Engineer: The target is a DUF4440 domain-containing protein from Dyadobacter, and its site spans a helix, strands and loops.

The target sequence: MKRISHFLTLALLTSTIAANAYTPPSEETDARQDARQVVDKLFDGMRNGDSTAVRSVFTKQCTLTSISKNVADSTVTQKSTVDGFVKAVGTPHKDKWDERIYDVKVSIDGPMAVVWAPYKFYLGEKFSHCGVNVFNLIKTGAGWKINDITDTRRKEACP

The starting minibinder, 64 residues long: MEDFDDDFLDEAVDFFKENKDIYFAAGLDDDEVFDELIEQFKKFYKYENVDDDELFRQIRERLR

Backbone model:
């Protein structure tokens, strides 16, 4: 009498919780490399006086800001235009404009990249100044483009 | 000491003012910009026998 055997097994489903939070490393690595290549293209364009290459790395809306200290040790900011910068690059130079970057860090958040690049700037072989460049890049239909550069400029505490 | 014509100095000051901000974007300070631009200015205006230091001194006076 009574024929049924019963096994109750409660399987806890362990799901991979954050597949989206663990985006494949190859996609971020590609984005970091692509963002870094845009920054490298900017500096190669400056070295070569190649205004076409330099213009190609910027968005139309790109902003340029420099931060330094005056003689009173107060913070000073100066804004520049991409059009003016590109014009300067394309004009024949007495000395090569050689910006060298160190310990570069790249962060990606979807269509945004941030590049932190400590630097020294040389006119030919003559040291001019140093600081940090911060690049804000955005992903466009034509690839990564620089939308903002903010830098510091100083003569001491260089990388 | 050279006594530059006022029209020449006005052109030199205007040339420096028009160009210094675009070179600042590339990282050059005022002294570095002058060194870059003085050869272009002299070539453009055919004033190759000018005392560079005196010309820069007079440009800086007018920029203050």
């Amino acid at each position: 009498m009574k024929r049924i055997s019963h096994f109750l097994t409660l399987a806890l489903l362990t799901s991979t919780i954050a597949a989206n939070a663990y985006t494949p490393p190859s996609e971020e690595t590609d984005a970091r490399q692509d963002a870094r290549q845009v920054v490298d293209k900017l500096f190669d364009g400056m070295r070569n006086g190649d205004s076409t290459a330099v213009r190609s790395v910027f968005t139309k809306q790109c902003t340029l800001t420099s931060i330094s200290k005056n003689v009173a040790d107060s913070t000073v900011t100066q804004k520049s235009t991409v059009d003016g910068f590109v014009k300067a690059v394309g004009t024949p130079h007495k000395d090569k404009w050689d910006e060298r970057i160190y310990d570069v860090k790249v962060s990606i958040d979807g269509p945004m990249a941030v590049v932190w690049a400590p630097y020294k700037f040389y006119l030919g072989e003559k040291f001019s100044h140093c600081g940090v460049n911060v690049f804000n890049l955005i992903k466009t239909g034509a690839g990564w483009k620089i939308n903002d550069i903010t830098d510091t400029r100083r003569k001491e505490a260089c990388p | 000491m050279e006594d530059f014509d006022d029209d020449f100095l006005d052109e030199a000051v205007d040339f420096f003012k028009e160009n210094k901000d675009i070179y600042f974007a590339a990282g050059l300070d005022d002294d570095e910009v002058f060194d870059e631009l003085i050869e272009q200015f002299k070539k453009f205006y055919k004033y190759e026998n000018v005392d560079d230091d005196e010309l820069f001194r007079q440009i800086r006076e007018r920029l203050r």

How are swaps judged?

Analyst: All structures and outcomes come from comparing predicted interfaces, not from measurement. Each variant carries swaps in the binder and is compared with the parent, the best design so far.

Engineer: What do Leu28Pro and Glu32Asp do?

Analyst: They are predicted to be severely damaging. In the parent, loop residue Leu28 rests against the target's Trp97, Phe121 and Leu123, while Glu32, in helix 2, touches Leu123 and hydrogen-bonds to target Ser128. The variant cannot be placed reliably; a constrained loop or a shorter acid could be responsible.

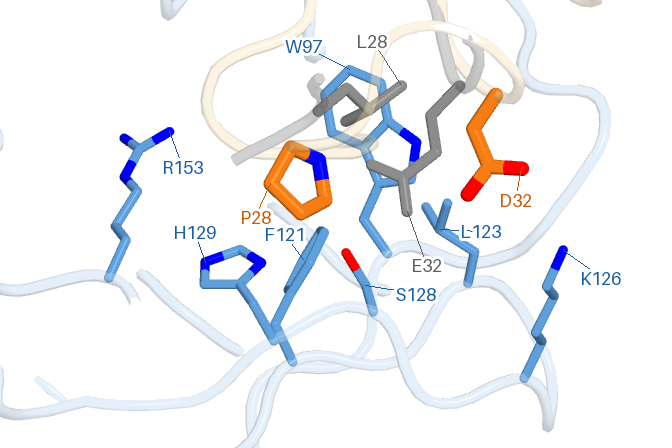
Leu28Pro and Glu32Asp overlaid on the parent's pose, with old side chains gray, new ones orange, and target residues including Phe121 and Ser128 blue. The close-ups each come from a single predicted structure, whose polar contacts are dashed; the text goes by what most predictions agree on, which may be fewer bonds.

Engineer: And Ala26Met with Gly27His?

Analyst: Predicted affinity is lower. Ala26, ending helix 1, lies against target Phe85 and Trp97, and the Gly27 backbone hydrogen-bonds to target His129. Larger residues may crowd this turn, though the variant's placement is uncertain.

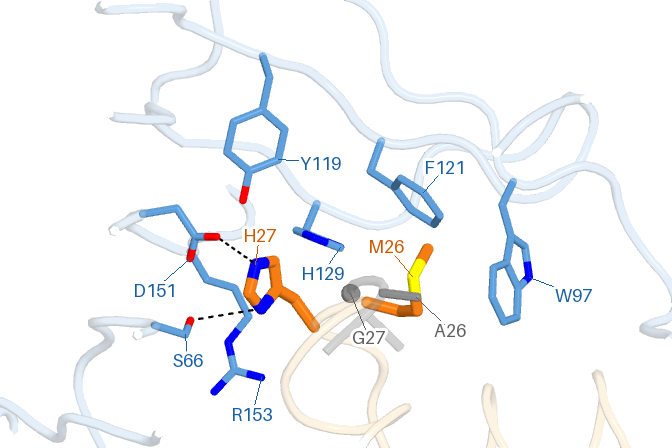
Ala26Met and Gly27His near target Trp97 and His129.

Engineer: What if Gly27His comes with Glu32Asn?

Analyst: That pair comes out behind in the prediction. No dependable binding arrangement emerges, so the bonds to target His129 and Ser128 are in doubt. Neither swap can be blamed alone.

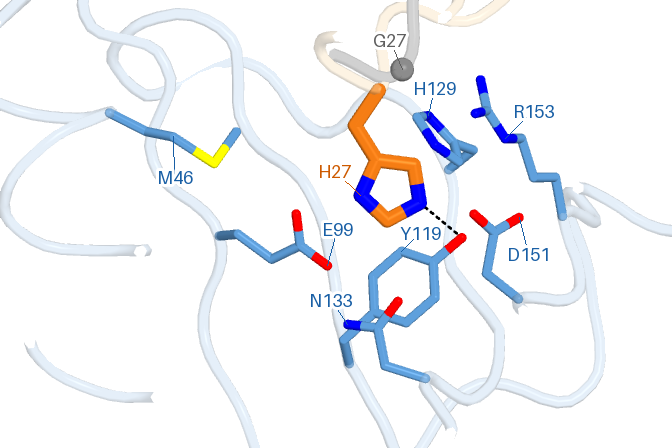
Gly27His near target Tyr119, His129 and Arg153.

Engineer: How about Ile22Leu and Glu39Tyr?

Analyst: They are predicted to boost binding, and both carry forward. In helix 1, Leu22 keeps contact with target Gly84 and Lys87 but leaves Ala88. In helix 2, Tyr39 reaches target His93 and Lys94, where glutamate had no lasting partner; its ring plausibly adds packing surface. Binder Tyr23 also gains a hydrogen bond to target Thr91. Either swap could contribute.

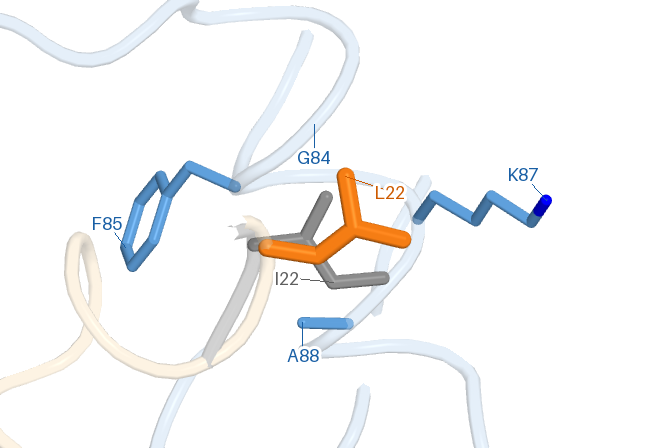
Ile22Leu beside target Gly84, Lys87 and Ala88.

Engineer: What does Ala25Leu do?

Analyst: The calculation disfavors it. This helix 1 residue shifts from target Phe85 to Ser80 and Gly84. Despite a new backbone bond to target Arg153 and a salt bridge elsewhere, binder Phe24 loses its packing against target Ser66 and Arg153, and Tyr23 loses its hydrogen bond. Leucine's bulk may displace its neighbors.

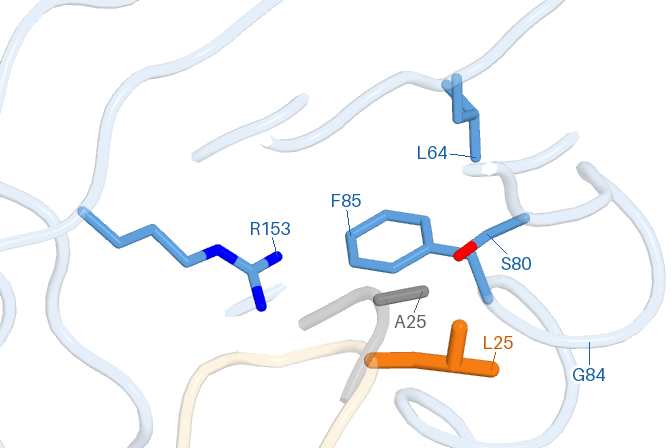
Ala25Leu near target Ser80, Gly84 and Phe85.

Engineer: And Asp29Thr, in the loop?

Analyst: It is predicted to diminish binding. Aspartate forms a salt bridge with target Lys155, whereas neutral threonine only grazes target Ser128 and His129. The missing charge probably matters, although binder Tyr23 also loses its hydrogen bond.

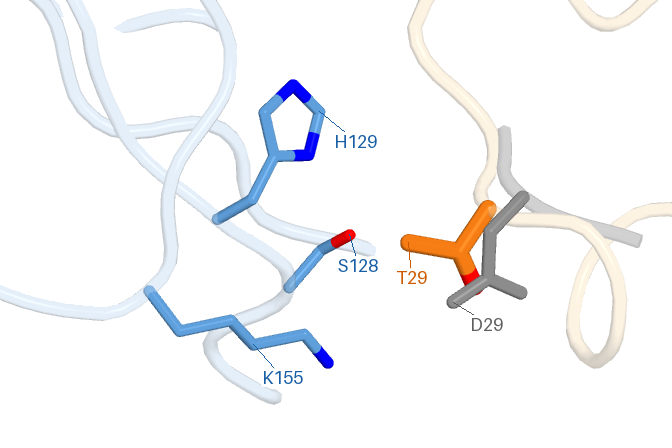
Asp29Thr beside target Ser128, His129 and Lys155.

Engineer: What about Phe24Met with Leu28Arg?

Analyst: Predicted affinity is far lower. The parent's Phe24, in helix 1, lies against target Ser66, Gln78 and Arg153. The variant has no trustworthy placement, perhaps because it removes that ring and brings a charge to the hydrophobic patch Leu28 covered.

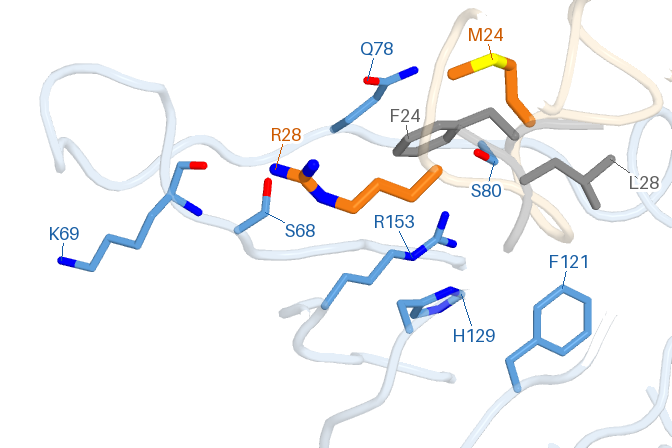
Phe24Met and Leu28Arg overlaid on the parent's pose, near target Gln78, Phe121 and Arg153.

Engineer: How does Glu32Thr fare alone?

Analyst: It is strongly disfavored by the calculation. Threonine still touches target Leu123 but loses the hydrogen bond to Ser128, and binder Glu36 stops packing against target Lys94. Glutamate's reach, and possibly its charge, seem important.

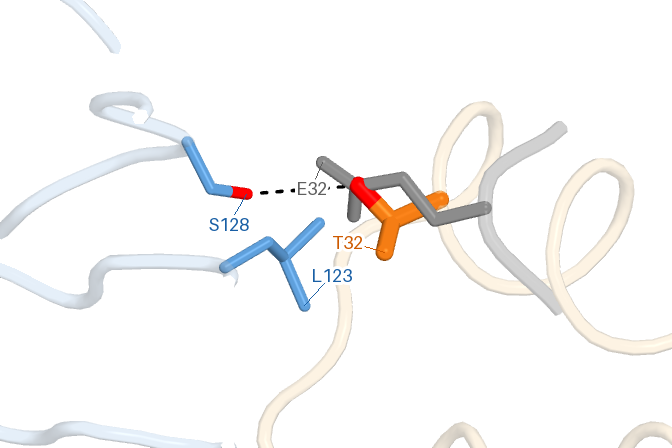
Glu32Thr beside target Leu123 and Ser128.

Engineer: And Leu22Pro?

Analyst: It is predicted to be tolerated, with no real gain, so the parent stays. Proline retains target Gly84 but loses Lys87, and the bond from binder Tyr23 to target Thr91 disappears. Both lost contacts appear dispensable.

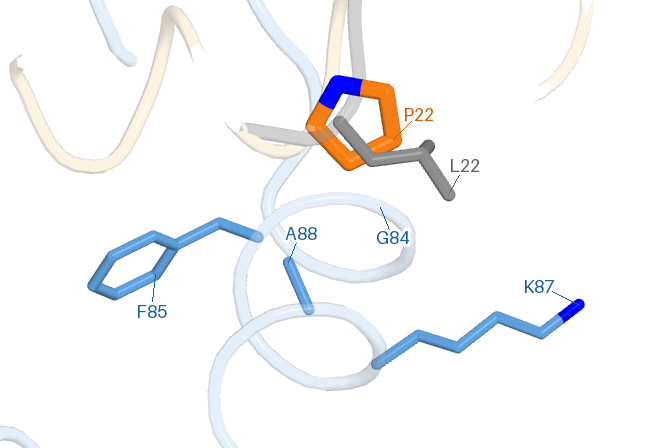
Leu22Pro near target Gly84 and Lys87.

Engineer: What happens with Tyr23Gln?

Analyst: The prediction puts it behind. Glutamine keeps target Trp97 but loses Ala88 and the Thr91 bond. Elsewhere, binder Gln40 meets Thr91, while Glu36 loses its packing against target Lys94. Since the Thr91 bond seems dispensable, the ring's packing is the likelier asset.

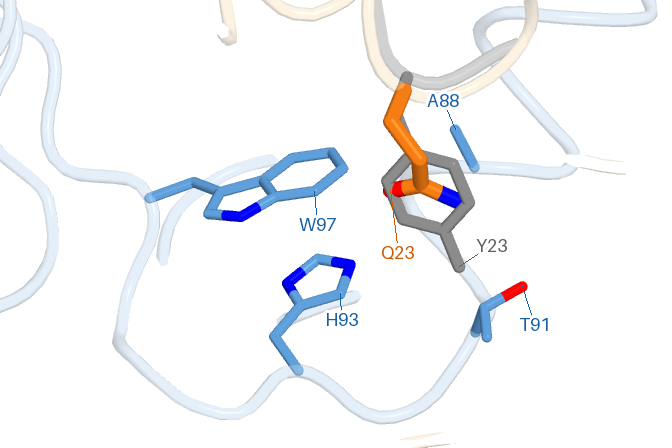
Tyr23Gln among target Ala88, Thr91 and Trp97.

Engineer: And Ala25Gly?

Analyst: Predicted affinity is about unchanged, and the parent keeps alanine. Without the methyl group that rested on target Phe85, glycine only brushes Ser80, Phe85 and Arg153. Binder Glu36 also loses its packing against target Lys94. The methyl apparently contributes little.

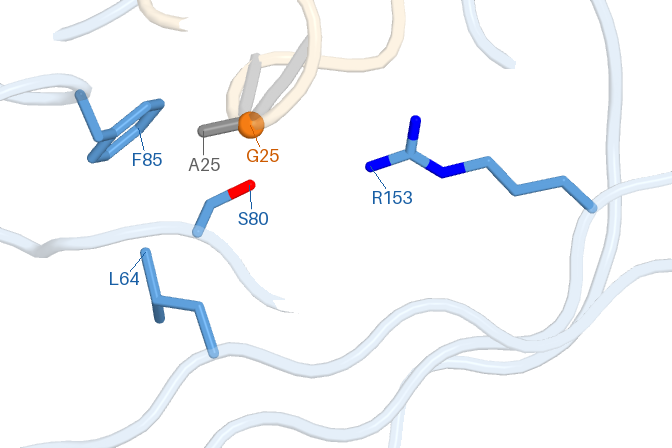
Ala25Gly near target Ser80, Phe85 and Arg153.

Engineer: What of Ala25Leu together with Leu28Ile?

Analyst: The pair falls far behind in the prediction, with no reliable binding geometry. Ala25Leu alone costs less, suggesting that isoleucine, branching nearer the backbone, fits poorly against target Phe121 and Leu123, at least in this combination.

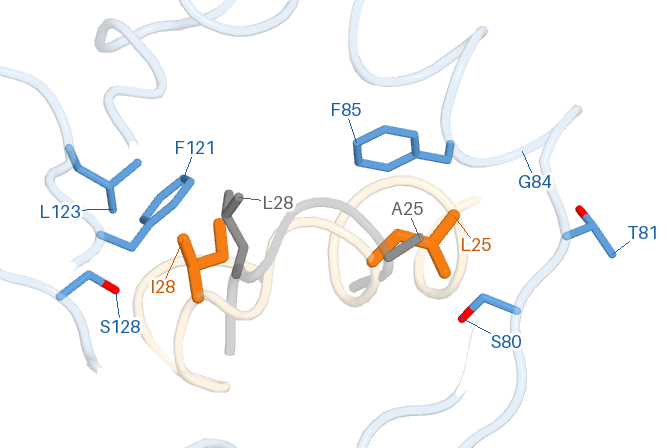
Ala25Leu and Leu28Ile near target Phe85, Phe121 and Leu123.

Engineer: What does Gln40Ala do in helix 2?

Analyst: It is predicted to be advantageous and joins the parent. Glutamine hydrogen-bonded to the backbone of target Pro92, while alanine just skims Thr91 and Pro92. Binder Glu18 gains a salt bridge to target Lys87, and binder Ala25 and Glu36 gain hydrogen bonds to target Arg153 and Asp95, respectively. Binder Tyr23, Ala26 and Leu28 lose some contact, but the smaller residue may let the interface settle better overall.

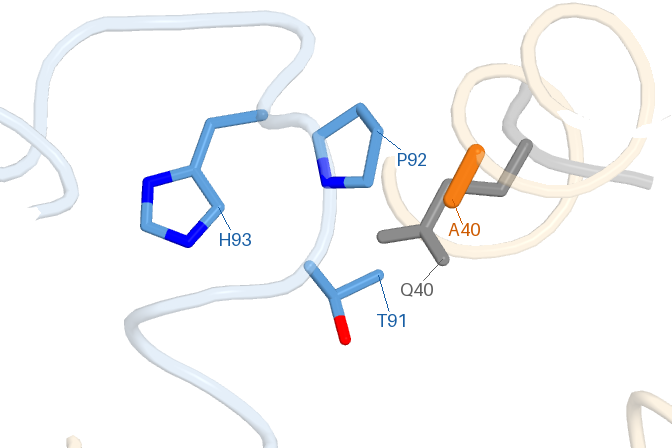
Gln40Ala beside target Thr91, Pro92 and His93.

Engineer: And Tyr39Ser with Lys46Gly?

Analyst: They are predicted to diminish binding sharply. Tyrosine spans target Pro92, His93 and Lys94, while serine reaches only Lys94; binder Phe24 also loses packing against target Arg153. Loop position 46 has no persistent target contact either way, so the lost ring is the likelier cause, though glycine could loosen the binder.

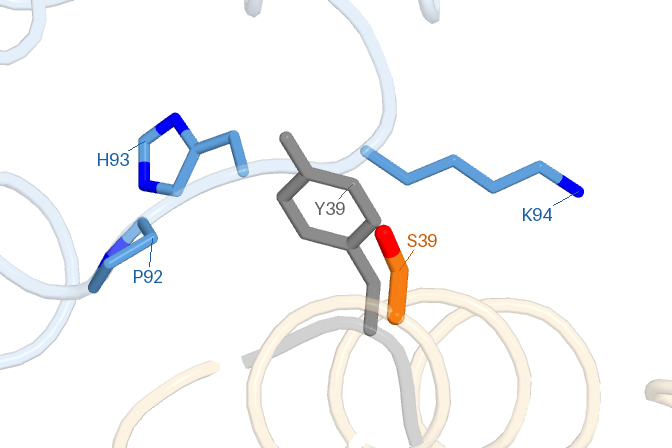
Tyr39Ser beside target Pro92, His93 and Lys94.

Engineer: How about Phe34Leu?

Analyst: The calculation favors it, so it is kept. Neither residue at this helix 2 position engages the target steadily, so direct contacts don't explain the gain. The helix may shift: binder Asp35 gains a salt bridge to target Lys94 and binder Phe44 meets target Thr91, while the Glu18 bridge disappears.

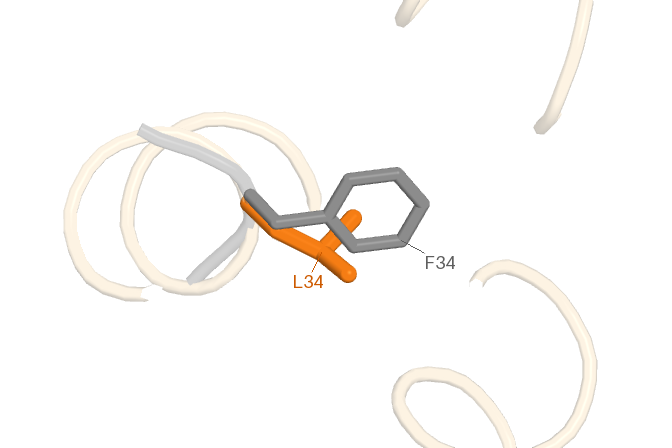
Phe34Leu, with no target residue close enough to show.

Engineer: What does Ala25Glu do?

Analyst: It is predicted to be highly damaging. Glutamate keeps target Phe85 and the backbone bond to Arg153, and adds Ser80. But nearby contacts rearrange, and binder Phe24 loses its packing against Arg153, as with Ala25Leu. The space seems too tight, and burying a charge may add to the cost.

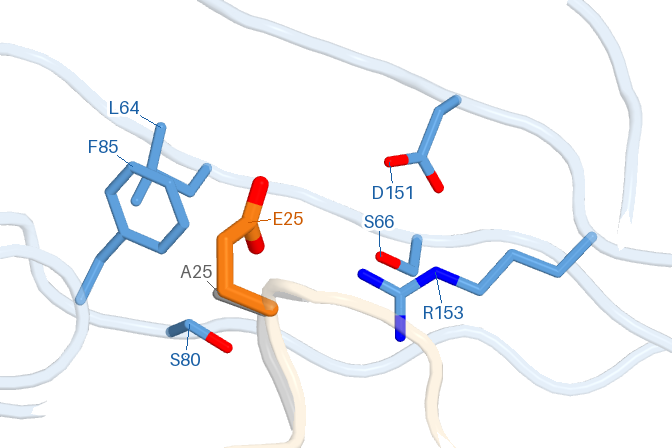
Ala25Glu among target Ser80, Phe85, Asp151 and Arg153.

Engineer: And Ala25Gly with Phe44Ile?

Analyst: This variant comes out ahead in the prediction and becomes the parent. Gly25 gives up packing against target Phe85 but keeps the backbone bond to Arg153. Ile44, in helix 2, retains target Pro92 and loses Thr91. The binder's Asp35 bridge also goes, as does Glu36's contact with target His93, so contacts don't explain the gain. Ala25Gly was neutral earlier, hinting at Phe44Ile, but on a different parent.

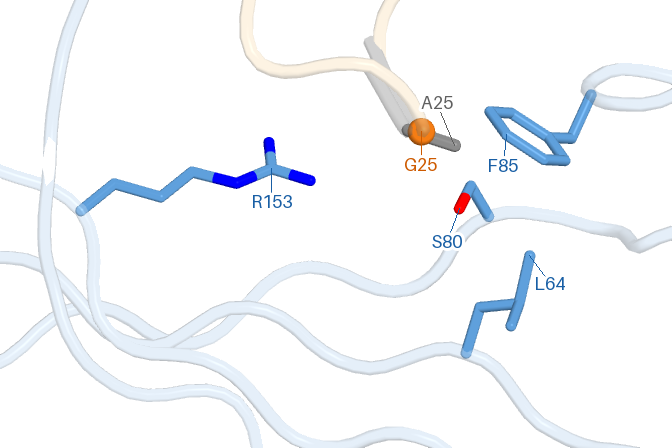
Ala25Gly near target Leu64, Phe85 and Arg153.

Engineer: Which design is best overall?

Analyst: That one, with predicted binding far better than at the start. It carries Ile22Leu, Ala25Gly, Phe34Leu, Glu39Tyr, Gln40Ala and Phe44Ile.

Its sequence: MEDFDDDFLDEAVDFFKENKDLYFGAGLDDDEVLDELIYAFKKIYKYENVDDDELFRQIRERLR

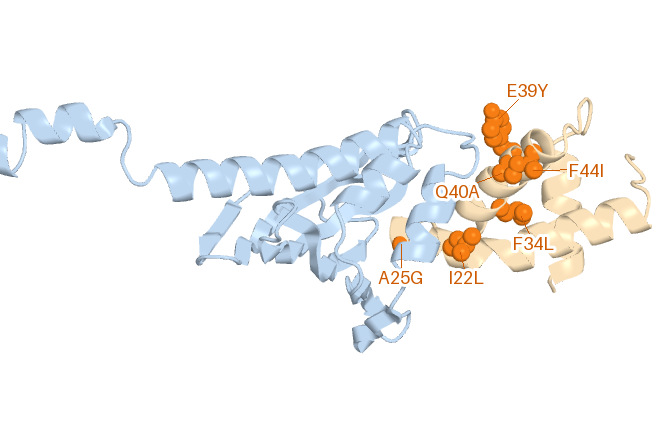
The final complex, with the target pale blue, the binder pale orange and changed side chains as orange spheres.

Engineer: So what does this target want from a binder?

Analyst: The predictions favor aromatic rings at binder positions 23, 24 and 39, facing the target's Trp97, Arg153 and Pro92 to Lys94 loop, respectively. They favor small residues at 25 to 27, whose backbones bond to target Arg153 and His129, followed by leucine at 28 against target Phe121 and Leu123. Binder Asp29 and Glu32 supply acids for target Lys155, with glutamate also reaching Ser128. Evidence for 24, 26, 27, 28 and 39 comes only from paired swaps. Position 22 looks permissive, while alanine is preferred to glutamine at 40 and leucine to phenylalanine at 34.

The predictions disfavor bulk at 25 to 27, replacing Leu28, removing the rings at 23, 24 and 39, and trading the acids at 29 and 32 for short neutral side chains.